Redesigning a nanobody against ClpS

The target is the ATP-dependent Clp protease adapter protein ClpS: MHASSQIRLTFNQDHPAEHEDDSSGIAVQESKPALQAPPMYKVVLFNDDYTPMDFVVEVLETFFGMNRELATKIMLTVHTEGRAVCGVYTRDIAETKAMQVNQYARESQHPLLCEIEKDG

The starting nanobody, numbered sequentially rather than by an antibody scheme, is: QLQLVESGGGLVQAGGSLRLSCTASGSASLMGWFRQGPGKEREFVAVIKVKKPNTYYVDSVKGRFTISRDNAKNTLYLQMNSLKSEDTAVYYCAALERRNSDLDIYWGKGTRVTVSS

All structures and effects on binding here are computed, not measured, and reflect how a structure prediction model judges the interface.

What happens when the binder receives Leu30→Thr and Arg99→Val? The mutant is predicted to bind far better and becomes the current lead. Leu30 merely rests against target Thr80, whereas Thr30 adds a hydrogen bond, a natural pairing of small hydroxyl side chains. Position 99 has no steady contact before or after. The binder also shifts: its Phe34 reaches target Met75 and Leu76, its Arg42 backbone bonds to target Arg68, and its Arg98 leaves target Thr77. The gain cannot be assigned to either replacement alone.

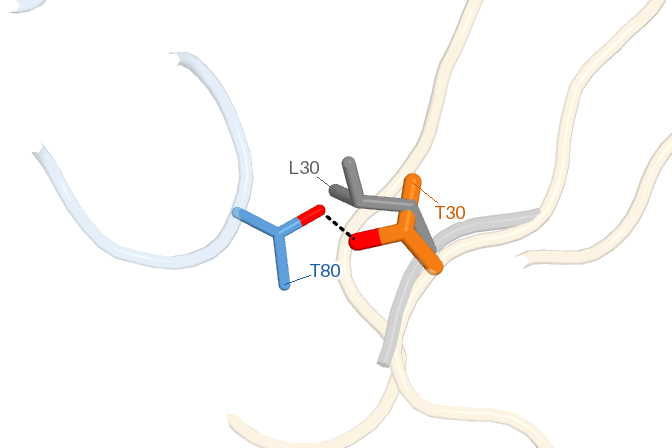
Leu30→Thr beside target Thr80, with the old binder laid onto the new pose, the old side chain gray, the new one orange and the target blue. The close-ups each come from a single predicted structure, whose polar contacts are dashed; a bond that most other predictions lack is treated as absent in the text.

How does the current lead respond to Tyr56→Phe and Ile105→Tyr? Predicted binding is far worse, and neither is kept. Phenylalanine lacks the hydroxyl that links binder Tyr56 to the backbone of target Thr51, while tyrosine puts a large ring where Ile105 lies against target Lys73 and Leu76. The mutant cannot be placed reliably on ClpS, so crowding at 105 is only a possibility.

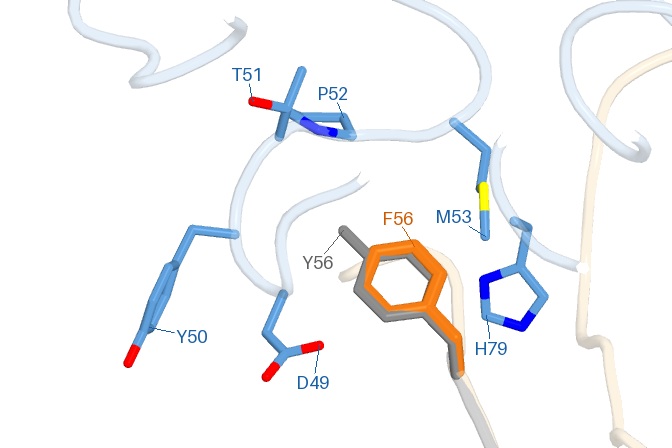
Tyr56→Phe, overlaid on the earlier pose, near target Thr51 and Met53.

What about two aromatic replacements, Leu103→Tyr and Ile105→Trp? The pair is predicted to be strongly deleterious and is dropped. Tyr103 still meets target Thr77 and Glu81 but loses the backbone hydrogen bond to target Lys73. Trp105 gains hydrogen bonds to target Thr77 and the Lys73 backbone. However, the binder moves, separating its Phe34 from target Thr72 and Met75 and its Arg42 from target Arg68. The added bulk may buy local bonds at the expense of the wider fit.

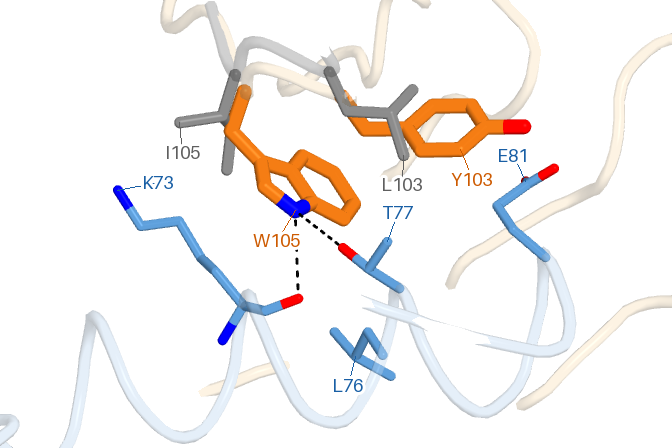
Leu103→Tyr and Ile105→Trp among target Lys73, Leu76, Thr77 and Glu81, with the old binder laid onto the new pose.

And if the same positions take Leu103→Phe and Ile105→Leu? This mutant is predicted to bind better and takes over as the current lead. Phe103 preserves the backbone bond to target Lys73 and the packing against Thr77 and Glu81, and extends to Thr80, which binder Leu96 no longer touches. Leu105 stays on target Lys73 and trades Leu76 for Thr72. A flat ring and a medium aliphatic chain seem to suit this helical surface together.

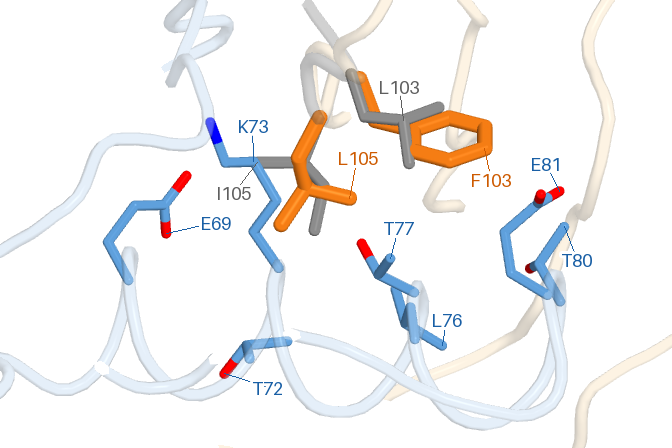
Leu103→Phe and Ile105→Leu along target Thr72, Lys73, Thr77, Thr80 and Glu81, with the old binder laid onto the new pose.

Where do Leu96→Tyr and Phe103→Asp take the design? It is predicted to bind worse, so the current lead stands. Tyr96 keeps the contact with target Leu76, adds Thr80 and hydrogen-bonds to Thr77. Asp103, though, holds none of the contacts that Phe103 makes. A short carboxylate is plausibly a poor substitute for a ring beside the target's acidic Glu81.

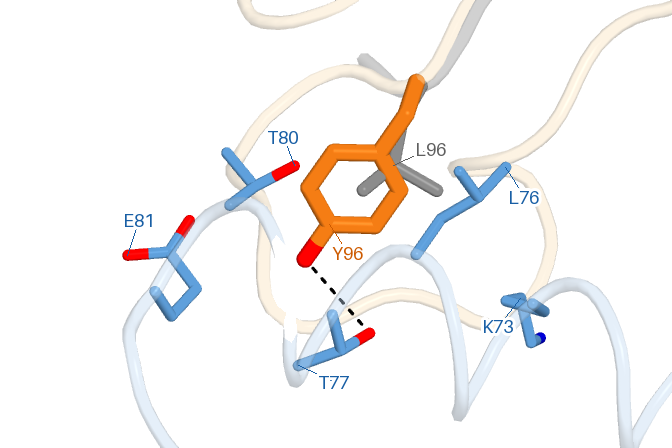
Leu96→Tyr facing target Leu76, Thr77 and Thr80.

What follows from Leu96→Lys with Leu105→Val? The mutant is predicted to bind far worse and is set aside. In the current lead, Leu96 sits on target Leu76, and Leu105 on target Thr72 and Lys73. No dependable pose emerges, but a charge against a hydrophobic residue and a shortened chain at 105 could both be costly.

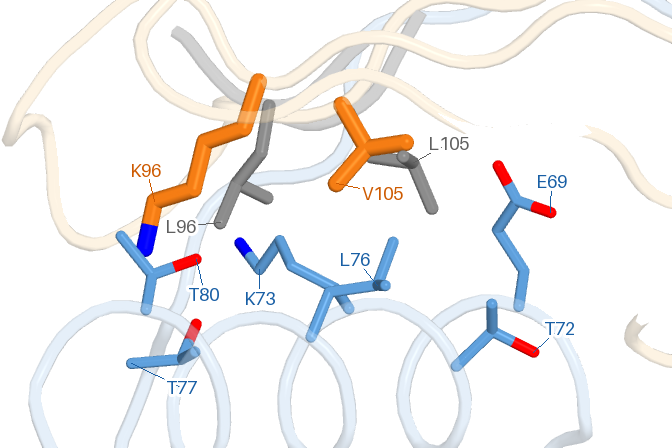
Leu96→Lys and Leu105→Val, overlaid on the earlier pose, near target Thr72, Lys73 and Leu76.

How do Thr30→Lys and Phe103→Val fare? They are predicted to be strongly deleterious and are discarded. Lysine removes the small hydroxyl partner of target Thr80, and valine is probably too short to cover target Thr77, Thr80 and Glu81 as the ring does. Both explanations rest on the old contacts, since the mutant's placement is uncertain.

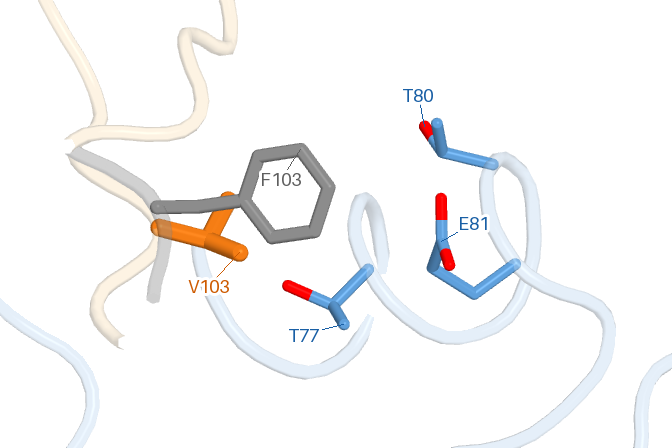
Phe103→Val, overlaid on the earlier pose, beside target Thr77, Thr80 and Glu81.

What does lengthening two acids, Asp102→Glu and Asp104→Glu, do? The change is predicted to be neutral, and the current lead stays. Both aspartates only graze target Lys73. Glu104 does likewise and Glu102 has no lasting contact, so the extra reach finds no new partner.

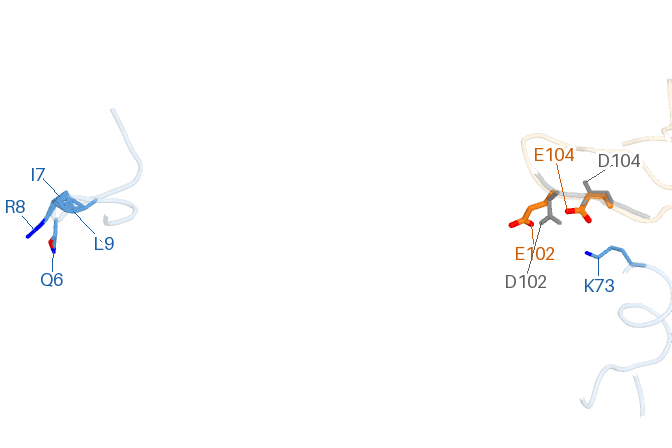
Asp102→Glu and Asp104→Glu with target Lys73 and Gln6 through Leu9.

How does the binder take Arg98→Tyr and Leu105→Lys? It is predicted to bind far worse, and both are left behind. Tyrosine cannot form Arg98's salt bridge with target Glu81, and Lys105 brings a positive charge to a site that touches target Lys73. Repulsion there is a reasonable guess, though there is no trustworthy pose to check it against.

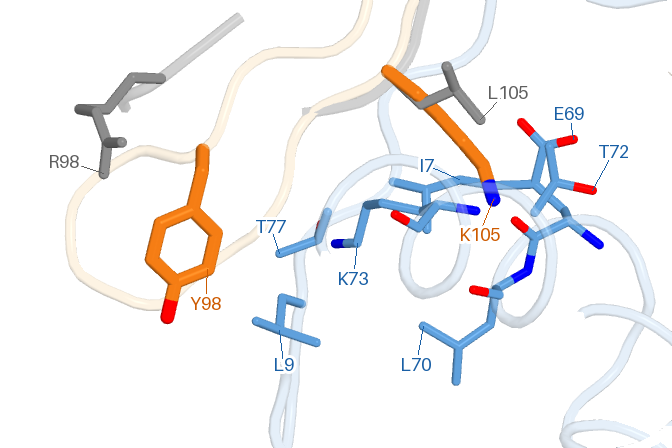
Arg98→Tyr and Leu105→Lys, overlaid on the earlier pose, near target Thr72, Lys73 and Thr77.

What comes of Asn54→Lys and Phe103→Tyr? Predicted binding is about the same, so neither is adopted. Asn54 only brushes target His79, while Lys54 forms a salt bridge with target Asp49. Tyr103 retains the phenylalanine's contacts and adds a hydrogen bond to target Glu81. These polar links may do little more than repay the cost of shedding water. Tyrosine's acceptability here also suggests that its earlier pairing with Trp105 suffered from the tryptophan or the combined bulk.

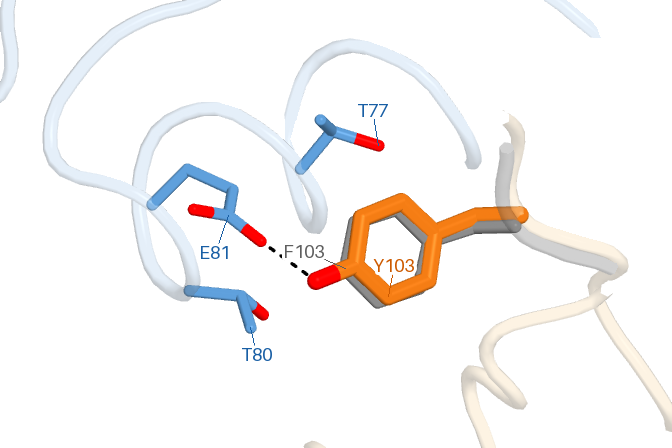
Phe103→Tyr against target Thr77, Thr80 and Glu81.

What is the effect of Pro53→Asp with Asp104→Glu? The pair is predicted to be neutral and is not carried forward. Neither proline nor aspartate at 53 engages ClpS steadily, and position 104 still just skims target Lys73. Binder Lys49 loses its packing against target Thr80 without evident cost.

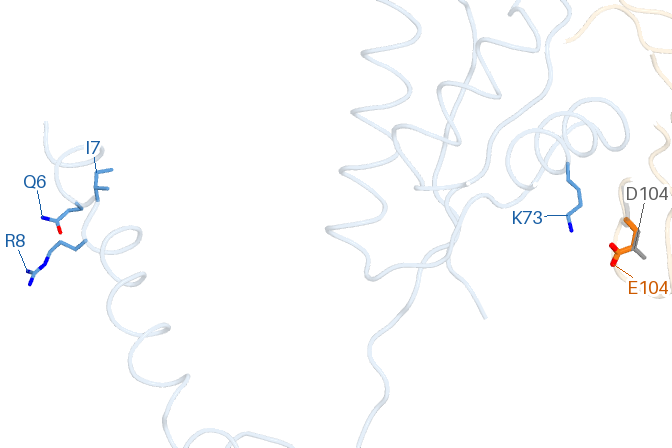
Asp104→Glu near target Lys73 and Gln6 through Arg8.

What if the replacements are Val99→Trp and Tyr106→Thr? The mutant is predicted to bind far worse and is rejected. Neither original residue holds a steady contact with the target, and the mutant has no reliable pose, so contacts do not explain the result. Such large changes in size might disturb the loop that presents binder Phe103 and Leu105.

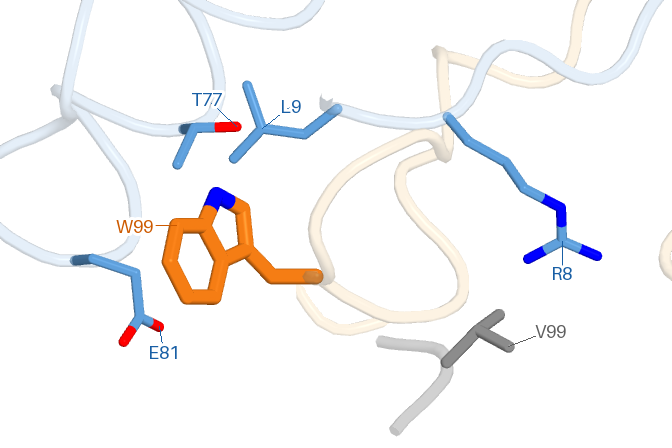
Val99→Trp, overlaid on the earlier pose, with target Arg8, Leu9, Thr77 and Glu81.

How do Asp102→Glu and Asp104→Asn compare with the current lead? They are predicted to bind about equally well and do not displace it. Glu102 gives up a faint contact with target Lys73, which Asn104 retains, and binder Phe103 slips off target Thr80. A negative charge at 104 appears dispensable.

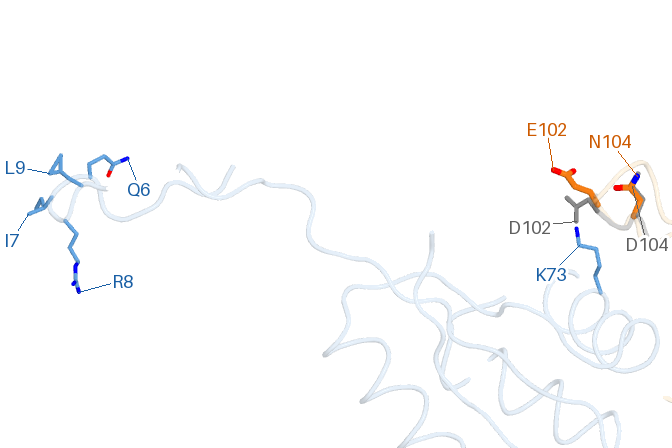
Asp102→Glu and Asp104→Asn with target Lys73 and Gln6 through Leu9.

What do Thr30→Ala and Lys49→Leu bring? The combination is predicted to be deleterious and is not kept. Thr30 hydrogen-bonds to target Thr80, while Lys49 bonds to the backbone of target His79 and lies against both residues. Their nonpolar successors hardly reach this end of the helix, and binder Phe34 loses target Met75 and Leu76. Losing both polar anchors may loosen the fit, despite new packing by binder Val47.

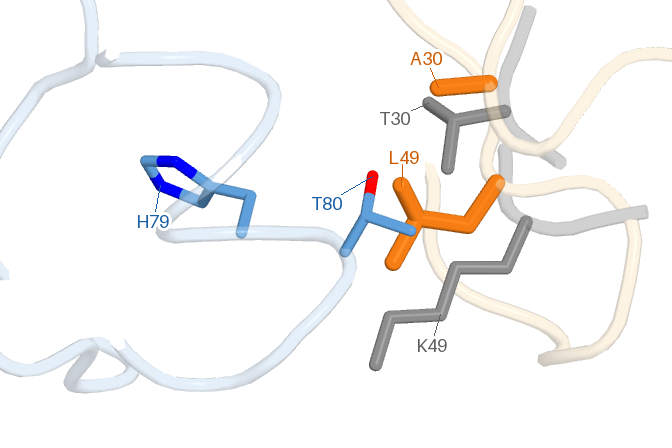
Thr30→Ala and Lys49→Leu beside target His79 and Thr80.

What happens with two isomer swaps, Leu96→Ile and Leu105→Ile? Predicted binding is far worse, and the leucines stay. Isoleucine branches closer to the backbone, which might spoil packing against target Leu76 at position 96 or against target Thr72 and Lys73 at 105. Earlier leads accommodate Ile105, so suspicion leans toward Ile96 or the combination, but no convincing pose is available to settle it.

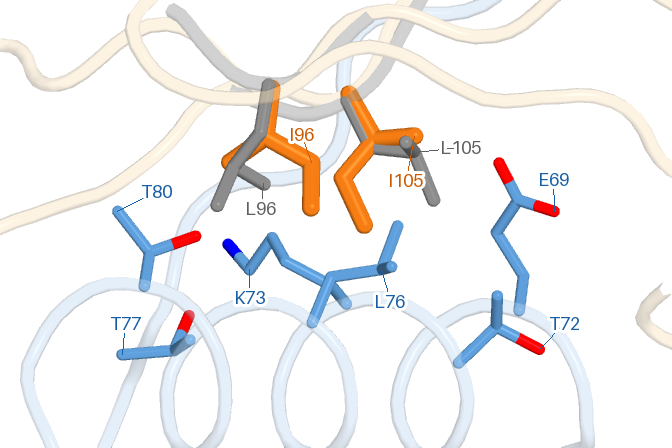
Leu96→Ile and Leu105→Ile, overlaid on the earlier pose, near target Thr72, Lys73 and Leu76.

And Asp102→Trp together with Asp104→Glu? These are predicted to be neutral, leaving the current lead in place. Trp102 finds no stable partner where aspartate grazes target Lys73, and Glu104 remains at the fringe of that lysine. Position 102 seems indifferent to both size and charge.

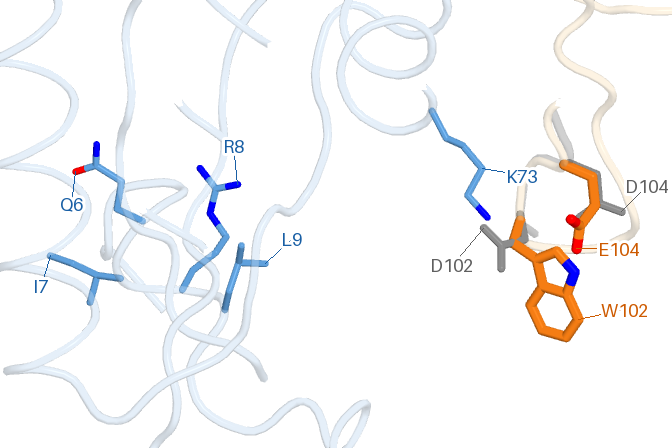
Asp102→Trp and Asp104→Glu with target Lys73 and Gln6 through Leu9.

How does a mutant with Ser29→Asp and Lys49→Asn do? It is predicted to bind about as well and is not taken up. Position 29 stays in marginal contact with target Thr80. Asn49 loses the lysine's hydrogen bond to target His79 and most of its packing, and binder Arg42 loses its bond to target Arg68. Lys49 thus looks replaceable, hinting that the earlier setback with Ala30 and Leu49 involves losing Thr30 or introducing leucine specifically.

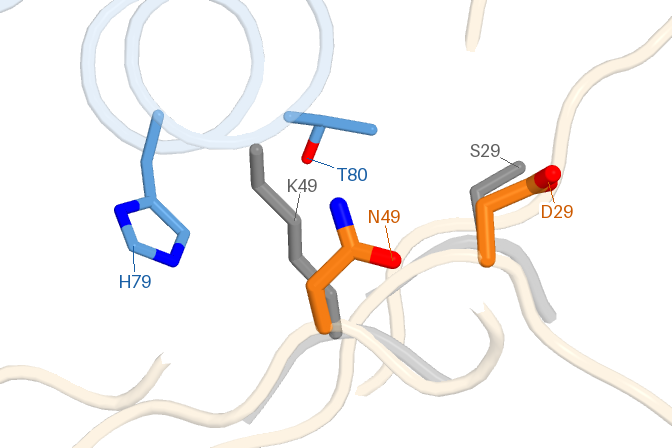
Ser29→Asp and Lys49→Asn beside target His79 and Thr80.

What results from Tyr56→Val and Tyr106→Phe? The predicted effect is neutral, and the current lead is unchanged. Val56 still rests on target Met53 without the hydrogen bond to the Thr51 backbone, and position 106 remains without a steady contact. That bond appears optional, which points toward Tyr105 as the likelier problem in the earlier mutant carrying Phe56.

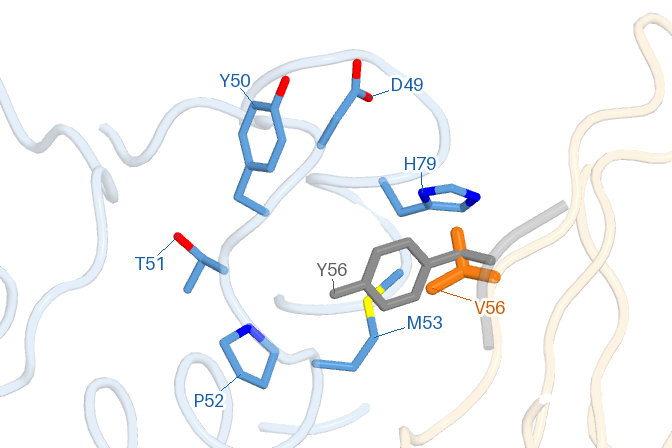
Tyr56→Val near target Thr51 and Met53.

What if Tyr56→Val is paired with Arg98→Ser instead? Predicted binding is again about the same, and neither is retained. Val56 keeps its contact with target Met53, while Ser98 forfeits the salt bridge to target Glu81. Loss of that bridge is therefore unlikely to explain the earlier result with Tyr98 and Lys105, leaving the lysine or the tyrosine's bulk as better candidates.

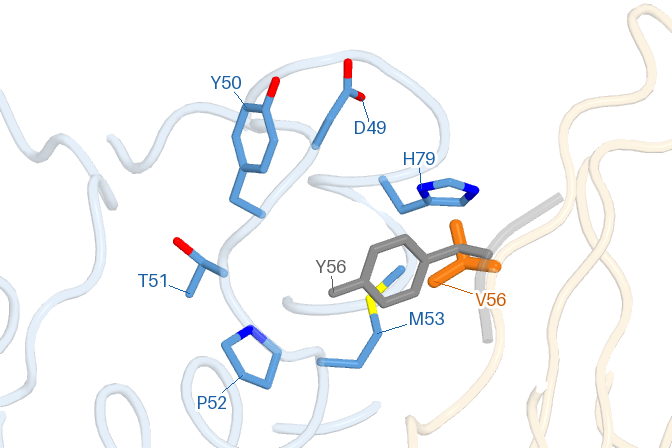
Tyr56→Val with target Asp49 through Met53 and His79.

The best design overall carries Leu30→Thr, Arg99→Val, Leu103→Phe and Ile105→Leu. It has a confidently modelled interface and is predicted to bind far better than the starting nanobody.

Its sequence is: QLQLVESGGGLVQAGGSLRLSCTASGSASTMGWFRQGPGKEREFVAVIKVKKPNTYYVDSVKGRFTISRDNAKNTLYLQMNSLKSEDTAVYYCAALERVNSDFDLYWGKGTRVTVSS

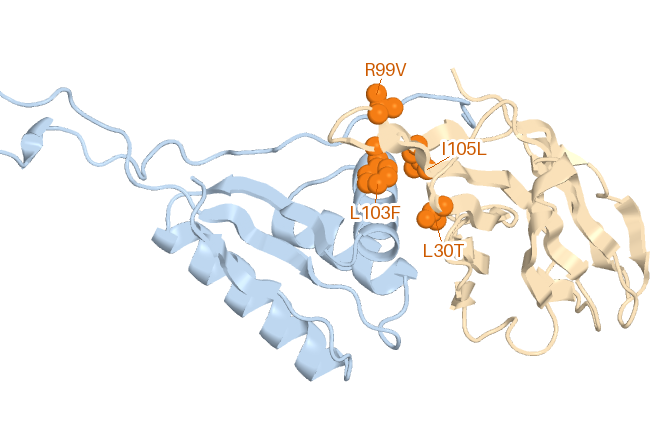
The final complex, with ClpS pale blue, the binder pale orange and side chains that differ from the start as orange spheres.

The predictions favor a binder that covers the ClpS helix from Arg68 to Glu81 with closely fitting, mostly nonpolar side chains. On the binder, that means leucine at 96 against target Leu76, leucine at 105 against target Thr72 and Lys73, and phenylalanine or tyrosine at 103 across target Thr77, Thr80 and Glu81. A small hydrogen-bonding threonine at 30 suits target Thr80. Binder Phe34, Phe44 and Trp107 supply further aromatic packing, though they are never varied. Because replacements come in pairs, these preferences for individual positions remain inferences.

The predictions disfavor mutants with a charge at binder positions 96, 103 or 105, a large ring at 105, valine at 103 or 105, isoleucine at 96, or alanine or lysine at 30. Drastic changes at 99 and 106 together are also disfavored, even though neither steadily touches ClpS. Binder positions 29, 53, 54, 102 and 104 tolerate the replacements tried, as do 49 with asparagine, 56 with valine and 98 with serine. Extra salt bridges and hydrogen bonds at the edge bring no clear predicted gain, so the fit along the helix comes first.